Scientist: An arginine sits in a loop just past a helix of our target, a response regulatory domain-containing protein from Alphaproteobacteria. The target reads: MSAPSRRPLVLLLAGDELTRRISTSCLEAFDYEVVSARTAEEAERLLLSLHATRRVDVVITDADVRDAVDGLSLASVARCLDPTVSVIYTARLPYRIPENKKVSGAPCLRTPYHGHQLVGLIGGLRLPAAGNRAA

The starting antibody Fv, numbered sequentially along each chain, reads: VH: QVQLQESGPGLVKPSETLSLTCTVSGFLSRYYNYHWVRQAPGKGLEWLGVITYFGFTGYNTPFTSRLTISVDTSKNQFSLKLSSVTAADTAVYYCARAYGRVLDHWGQGTLVTVSS VL: EIVLTQSPDFQSVTPKEKVTITCRASQSVSFFLHWYQQKPDQSPKLLIKHASTLQSGIPSRFSGSGSGTDFTLTINSLEAEDAATYYCQQAYYDDATFGQGTKLEIK

The two are predicted to dock like this:
């Protein structure tokens, strides 16, 4: 089939170490390349550097991470850099994320979650055609 | 508005190292990355490489063995070194700033001639 | 290795006419294609980003369209100052790639 294609690149922001390690392992098992971060500042630095030379296909952002840069602003930056990027929010209480701070088309996954739920959700987002819905 | 200015020798001998510096007005920003692009006389644009505020680099494949890009955030500068030059490296060299991979501001360019 | 092929290489045009320039990618670049203008003895200037988004400060007579492999830059009412070489650039793959350029001259 398409033998030489690169693995889709996932940027994972998860504050919880166990969640970050399990999610990374599960994503890698399903042939994703994963770059992860504990803090939103680290995630933003990685996002900006990666976008200089390559495409980030999926951003998974922990809406409960709060510092000078937070998980909601990370998603906004990602969509400014690439309007087609797939975004998934994770949160203990997804309903508390203000609707006006969410990027369009981005589902929320309640924590704690199993890694297979994350893989399944990514698969669903990437099924639509090459064209992407504009904001 | 941001301005970029290339500086360095305009004449370089074959086999030596071409060295250029780009100075960015104001300050280098973590939200942008910084590129080198060249244009041989009468030819099109050729991307050489990029460096981020954080020091991550990417080089165009033909140049990976000869090209080094560096950044000095305290001086608001980034630099290019191209080793083992030949006449084929004669070109106008541009520095540029990008948001993501959109080169939104360009320097005026500097001609570098490789000649004995 | 991705190749961007522009058409035409050269066009002599009359002011006030509608002008179209095409860029075809050898592989899909989605909408990660940008257009630059380079006037004689000047550095390039960004016109359009992401296939169709007009850069701030660029006159509205410029527009872009397309996605995937086929892209078009349109100048709806050409002005004398638009005489320049136009380049497309893909930003989907790791190595940035420019098209060979399209030179517009005023008749």

Colleague: That is target Arg55, which meets light-chain Phe32 and Tyr92. Every structure and binding verdict here is computed, not measured.

Scientist: Heavy-chain Asn33, in CDR-H1, rests on target Ala52. Should I expect N33S to boost binding?

Colleague: No, expect a decline. The mutant cannot be placed reliably on the target, so contacts offer no explanation.

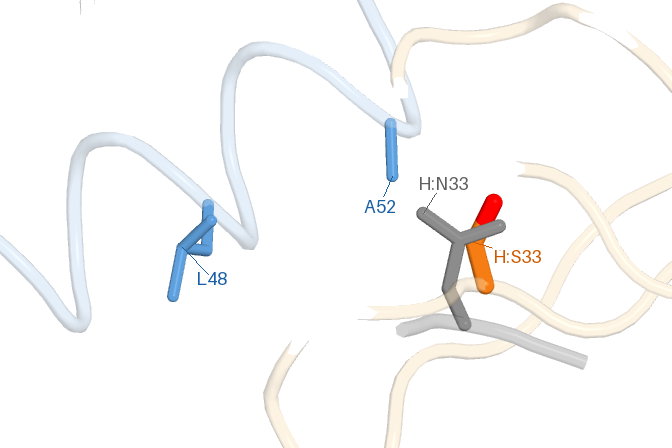
Heavy-chain N33S near target Leu48 and Ala52, with the old side chain gray, the new orange and target residues blue. Dashes in these pictures mark polar contacts in a single prediction; the text counts only contacts that most of the models share.

Scientist: Heavy-chain Phe56 touches target Ser49, heavy-chain Tyr99 touches Cys80 and Leu81, and light-chain Phe32 touches Arg55 and Asp82. Which way do heavy-chain F56T and Y99L with light-chain F32Y shift affinity?

Colleague: Sharply upward, by prediction, making this the incumbent, our best so far. Tyr32 keeps its packing and adds hydrogen bonds to target Asp82 and Thr84. Leu99 retains Leu81, while Thr56 grazes Ser49 and Thr53. The new phenolic hydroxyl plausibly suits that polar loop, but no edit can take sole credit.

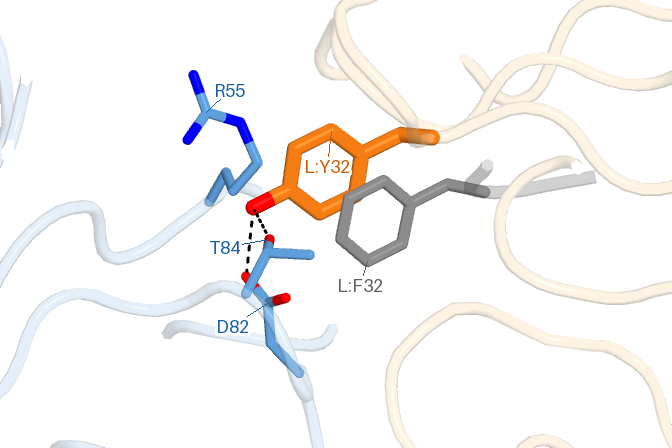
Light-chain F32Y with target Arg55, Asp82 and Thr84.

Scientist: Heavy-chain Tyr31 hydrogen-bonds to target Glu44 and lies against it, Leu48 and Val77. Is Y31P predicted to bind more strongly?

Colleague: No, it is predicted to bind more weakly. Proline only brushes target Leu48 and Leu81, and heavy-chain Phe54 loses Leu48. Proline cannot donate a hydrogen bond and may distort CDR-H1.

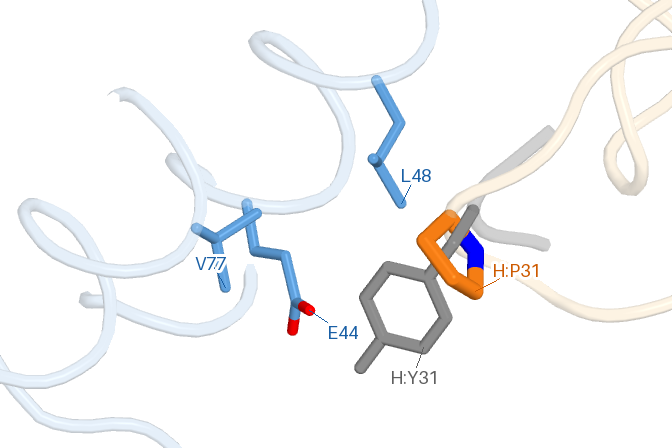
Heavy-chain Y31P with target Glu44, Leu48 and Val77.

Scientist: Light-chain Phe31, in CDR-L1, skims target Ala130. Tell me plainly whether F31S helps or harms.

Colleague: It helps predicted binding and joins the incumbent. Serine just reaches target Thr84, so contacts explain little. Perhaps shedding an underused hydrophobic ring is favorable.

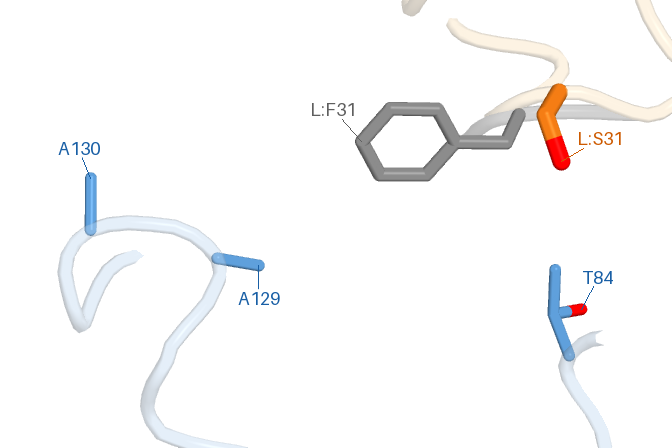
Light-chain F31S with target Thr84, Ala129 and Ala130.

Scientist: Heavy-chain Leu99 meets target Leu81, light-chain Tyr32 engages Arg55, Asp82 and Thr84, and light-chain Tyr93 has no stable partner. Does heavy-chain L99F with light-chain Y32Q and Y93V reduce binding?

Colleague: Yes, modelled binding falls. Phe99 covers target Cys80 and Leu81, and Val93 remains unengaged. Gln32 keeps only a hydrogen bond to Asp82, and light-chain Tyr92 loses its backbone bond to Arg55. Losing the ring beside Arg55 may matter, though the edits are confounded.

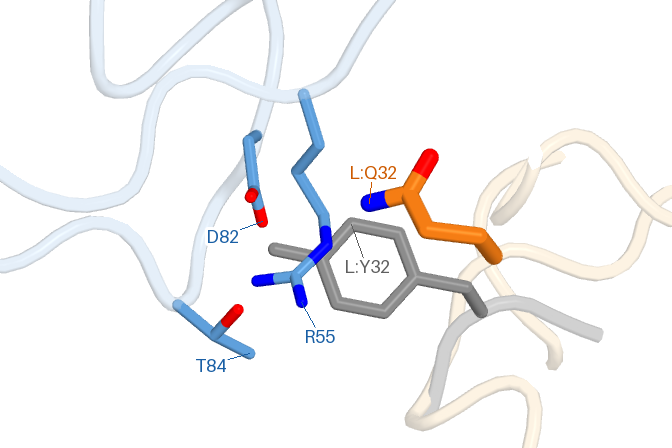
Light-chain Y32Q with target Arg55, Asp82 and Thr84.

Scientist: Heavy-chain Asn33 sits on target Ala52, while Thr56 grazes target Ser49 and Thr53, and Thr57 grazes Thr53. Are heavy-chain N33S, T56I and T57G together likely to be harmful?

Colleague: Yes, harm is predicted. Ser33 keeps Ala52, Ile56 presses on Ser49 and Gly57 still skims Thr53, but heavy-chain Tyr31 loses its hydrogen bond to target Glu44. Glycine might loosen CDR-H2, though its effect isn't isolated.

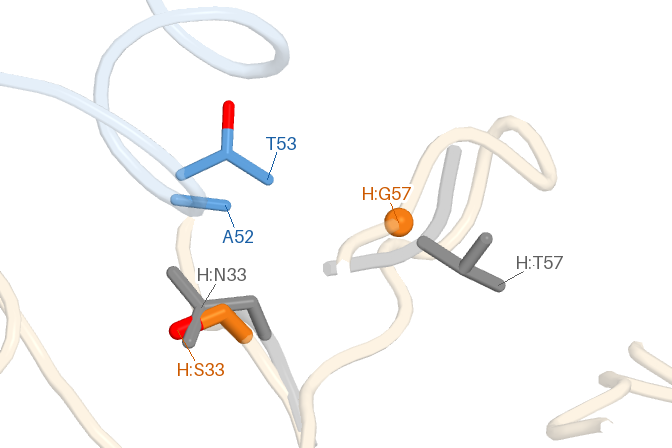
Heavy-chain N33S and T57G with target Ala52 and Thr53.

Scientist: Heavy-chain Thr56 hardly reaches target Ser49 and Thr53. Should I expect a boost from T56Y alone?

Colleague: No, expect a decline. Tyrosine settles against Ser49, but light-chain Asp94 loses contact with target Arg54. Bulk here may shift how the antibody sits.

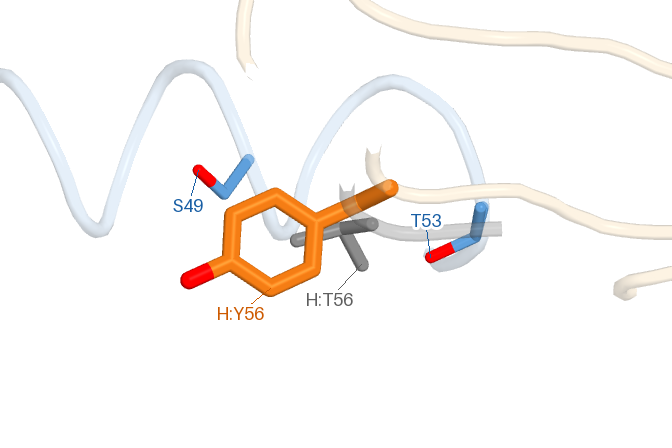
Heavy-chain T56Y with target Ser49 and Thr53.

Scientist: In this incumbent, heavy-chain Asn33 still touches target Ala52. Predict how N33S alone shifts affinity.

Colleague: In neither direction; predicted affinity is about unchanged, and Asn33 stays. Serine also touches Ala52. The same edit hurt the starting design, so its effect seems to depend on the surrounding residues.

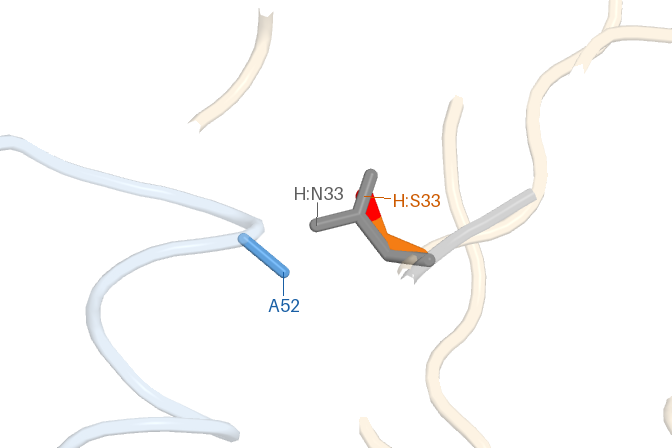
Heavy-chain N33S with target Ala52.

Scientist: Heavy-chain Tyr31 engages target Glu44 and Leu48, heavy-chain Arg101 meets His51 and Ala52, and light-chain His50 meets Pro83. Is a mutant with heavy-chain Y31D and R101Q plus light-chain H50N predicted to bind more strongly?

Colleague: No, it is predicted to bind far more weakly, and no dependable pose emerges. Shortening three contacting side chains may remove too much packing, but I can't apportion blame.

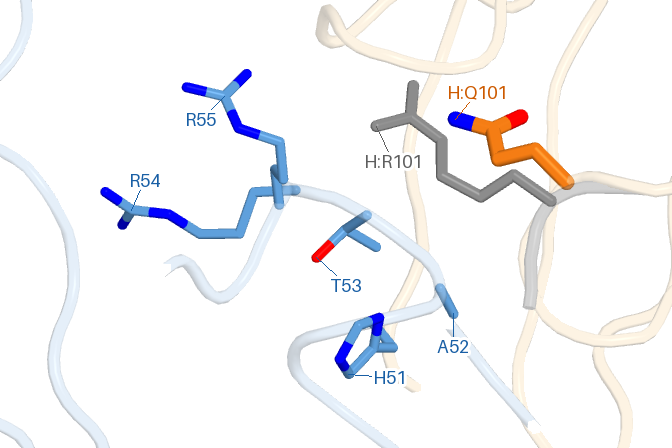
Heavy-chain R101Q, overlaid on the incumbent's pose, with target His51 through Arg55.

Scientist: Light-chain Asp94, in CDR-L3, lies against target Arg54. Does D94F help or harm?

Colleague: It harms computed binding. Phenylalanine meets target Thr53 instead, and heavy-chain Arg101 gains hydrogen bonds to the target backbone at His51 and Arg54. An acid probably suits this arginine-rich patch better than a ring does.

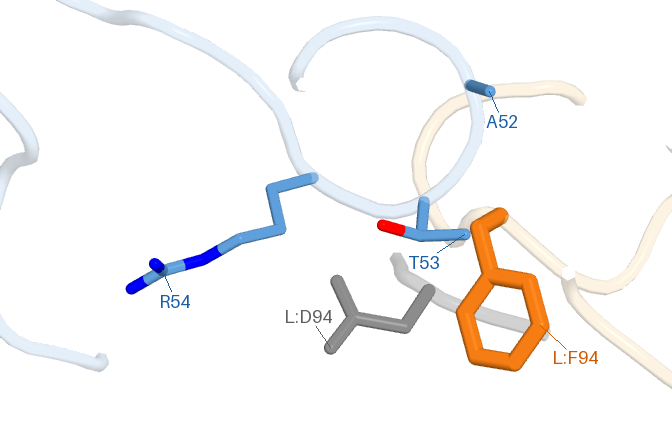
Light-chain D94F with target Ala52, Thr53 and Arg54.

Scientist: Heavy-chain Gly58 skims target Thr53. Light-chain Tyr32 engages target Arg55, Asp82 and Thr84, while light-chain Tyr92 packs against and hydrogen-bonds to Arg55. Does heavy-chain G58Q with light-chain Y32D and Y92Q reduce binding?

Colleague: Yes, a large drop is predicted. Gln58 touches Thr53 and Gln92 touches target Arg6 and Arg55, but Asp32 has no lasting contact. Repulsion from Asp82 could contribute, as could losing both rings beside Arg55; this mutant doesn't separate them.

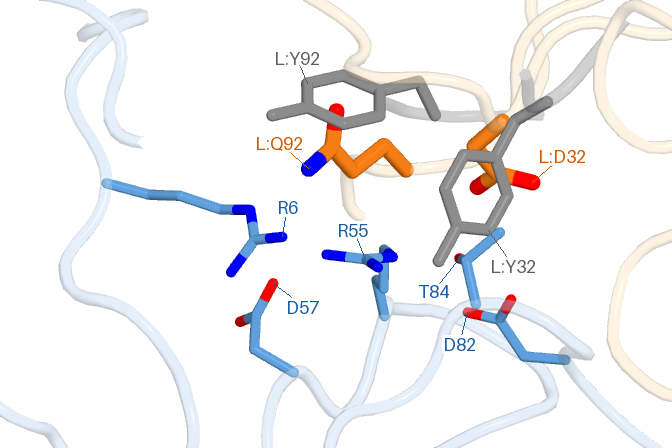
Light-chain Y92Q and Y32D with target Arg6, Arg55, Asp82 and Thr84.

Scientist: Heavy-chain Arg30 forms a salt bridge with target Glu44. Is R30Y likely to be harmful?

Colleague: Yes, it is expected to be very harmful. Tyrosine lies on target Leu48 instead. The cost may come from removing positive charge near Glu44, or from accommodating a ring.

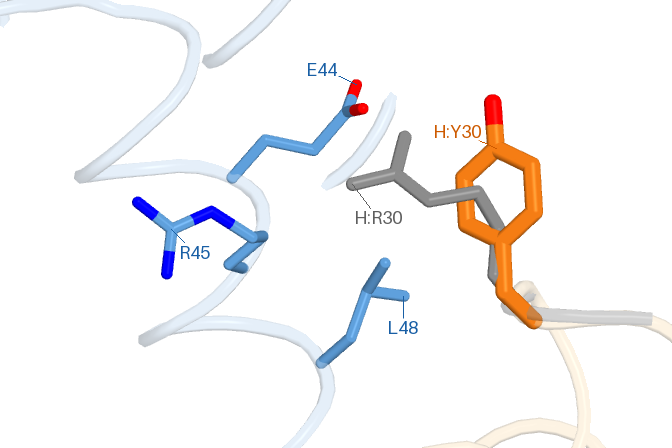
Heavy-chain R30Y with target Glu44, Arg45 and Leu48.

Scientist: Light-chain Ala96 makes no consistent contact with the target. Should I expect A96L to boost binding?

Colleague: Yes, a boost is predicted, and this becomes the incumbent. Leucine has no regular target partner either, and light-chain Tyr92 loses its side-chain hydrogen bond to target Arg55. Contacts don't explain the gain; leucine might brace CDR-L3.

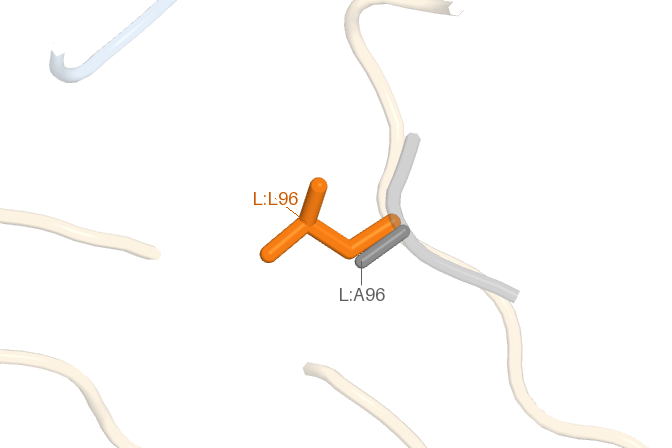
Light-chain A96L, with no target residue close enough to draw.

Scientist: Light-chain Tyr92 still lies against target Arg55 and bonds to it through the backbone. Which way does Y92F shift affinity?

Colleague: Neither; expected affinity is about the same, and Tyr92 stays. Phenylalanine preserves both interactions, suggesting the hydroxyl is dispensable.

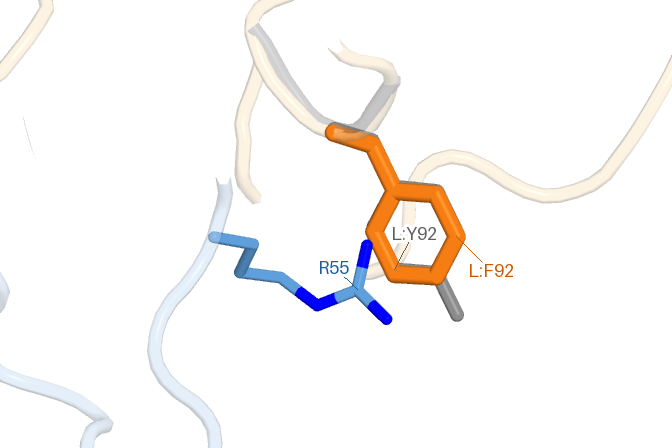
Light-chain Y92F with target Arg55.

Scientist: Heavy-chain Arg101, in CDR-H3, rests on target His51 and Ala52. Is R101Y predicted to bind more strongly?

Colleague: No, modelled binding is far weaker. Tyrosine touches target His51 and Arg55 and hydrogen-bonds to the latter's backbone. However, heavy-chain Tyr31 loses target Glu44, and heavy-chain Leu99 loses Leu81. A rigid ring may displace the antibody where flexible arginine fits.

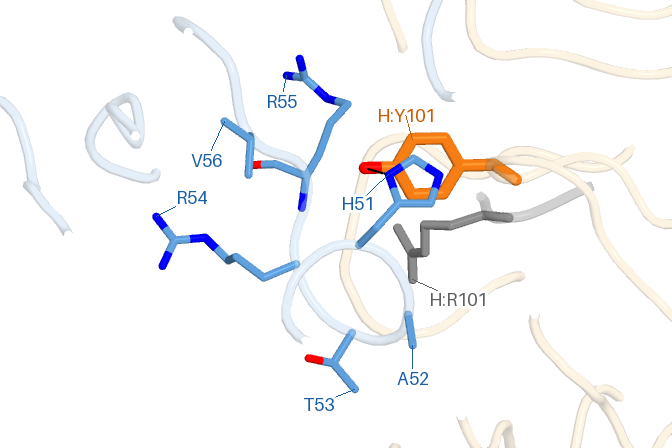
Heavy-chain R101Y with target His51 through Val56.

Scientist: Heavy-chain Tyr31 hydrogen-bonds to target Glu44 and packs against it and Leu48. Plainly, does Y31R help or harm?

Colleague: Neither, really, by prediction, so the incumbent stands. Arginine merely brushes target Leu48 and Cys80, and heavy-chain Arg30 loses its salt bridge. That bridge alone therefore seems unlikely to explain R30Y, and the trouble with Y31P may lie in its backbone.

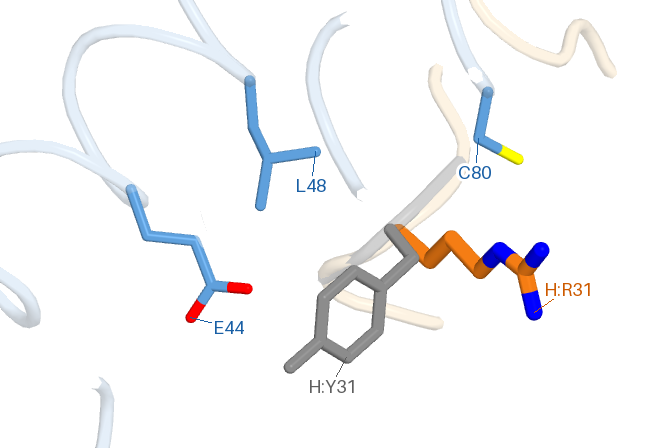
Heavy-chain Y31R with target Glu44, Leu48 and Cys80.

Scientist: Heavy-chain Thr52, in CDR-H2, grazes target Leu48, Ser49 and Ala52. Does T52D reduce binding?

Colleague: No, predicted binding holds, though the edit isn't kept. Aspartate touches and hydrogen-bonds to Ser49, while heavy-chain Arg101 loses Ala52. Gain and loss may cancel.

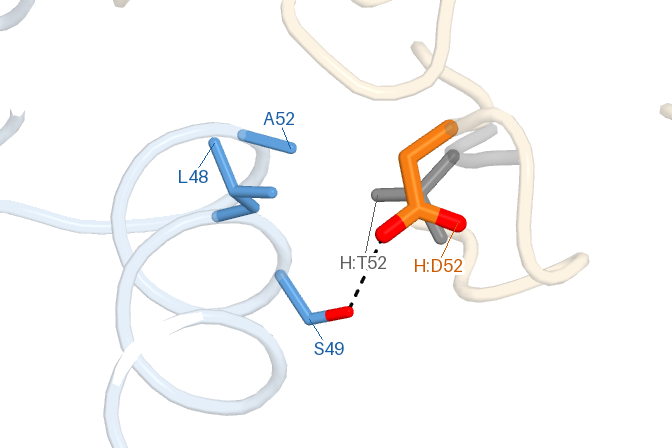
Heavy-chain T52D with target Leu48, Ser49 and Ala52.

Scientist: Which design comes out best?

Colleague: The incumbent carrying heavy-chain F56T and Y99L with light-chain F31S, F32Y and A96L. Its interface is confidently modelled, and its predicted binding is far better than the start's. It reads: VH: QVQLQESGPGLVKPSETLSLTCTVSGFLSRYYNYHWVRQAPGKGLEWLGVITYFGTTGYNTPFTSRLTISVDTSKNQFSLKLSSVTAADTAVYYCARALGRVLDHWGQGTLVTVSS VL: EIVLTQSPDFQSVTPKEKVTITCRASQSVSSYLHWYQQKPDQSPKLLIKHASTLQSGIPSRFSGSGSGTDFTLTINSLEAEDAATYYCQQAYYDDLTFGQGTKLEIK

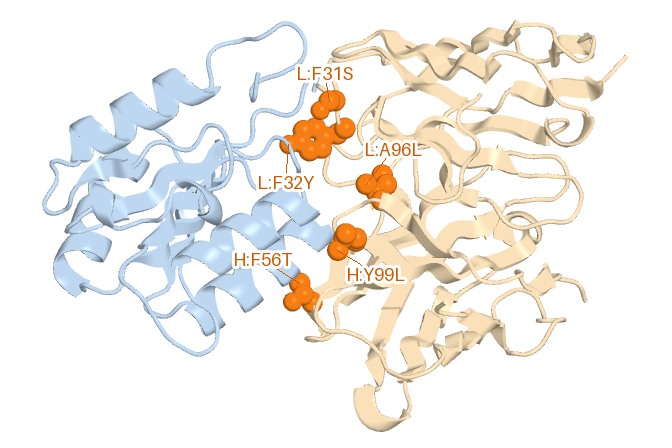
The final complex, with the target pale blue, the binder pale orange and side chains differing from the start as orange spheres.

Scientist: So what does this target want from a binder?

Colleague: Around target Arg55, the predictions favor aromatic rings: tyrosine at light-chain 32, which also bonds to target Asp82 and Thr84, and tyrosine or phenylalanine at light-chain 92. Light-chain Asp94 supplies an acid that meets target Arg54 and forms a salt bridge with Arg6.

Along the helices, they favor heavy-chain Arg30 near target Glu44 and heavy-chain Arg101 against His51 and Ala52. Heavy-chain Leu99 on target Leu81 and heavy-chain Thr56 on Ser49 fit too, though their benefit is inseparable from that of light-chain Tyr32. Away from the main contacts, they prefer a small serine at light-chain 31 and a larger hydrophobic leucine at light-chain 96.

They disfavor tyrosine at heavy-chain 30, 56 or 101, proline at heavy-chain 31 and phenylalanine at light-chain 94. Each of those rings finds a new or closer contact, yet predicted binding falls, so judge an edit by the whole interface.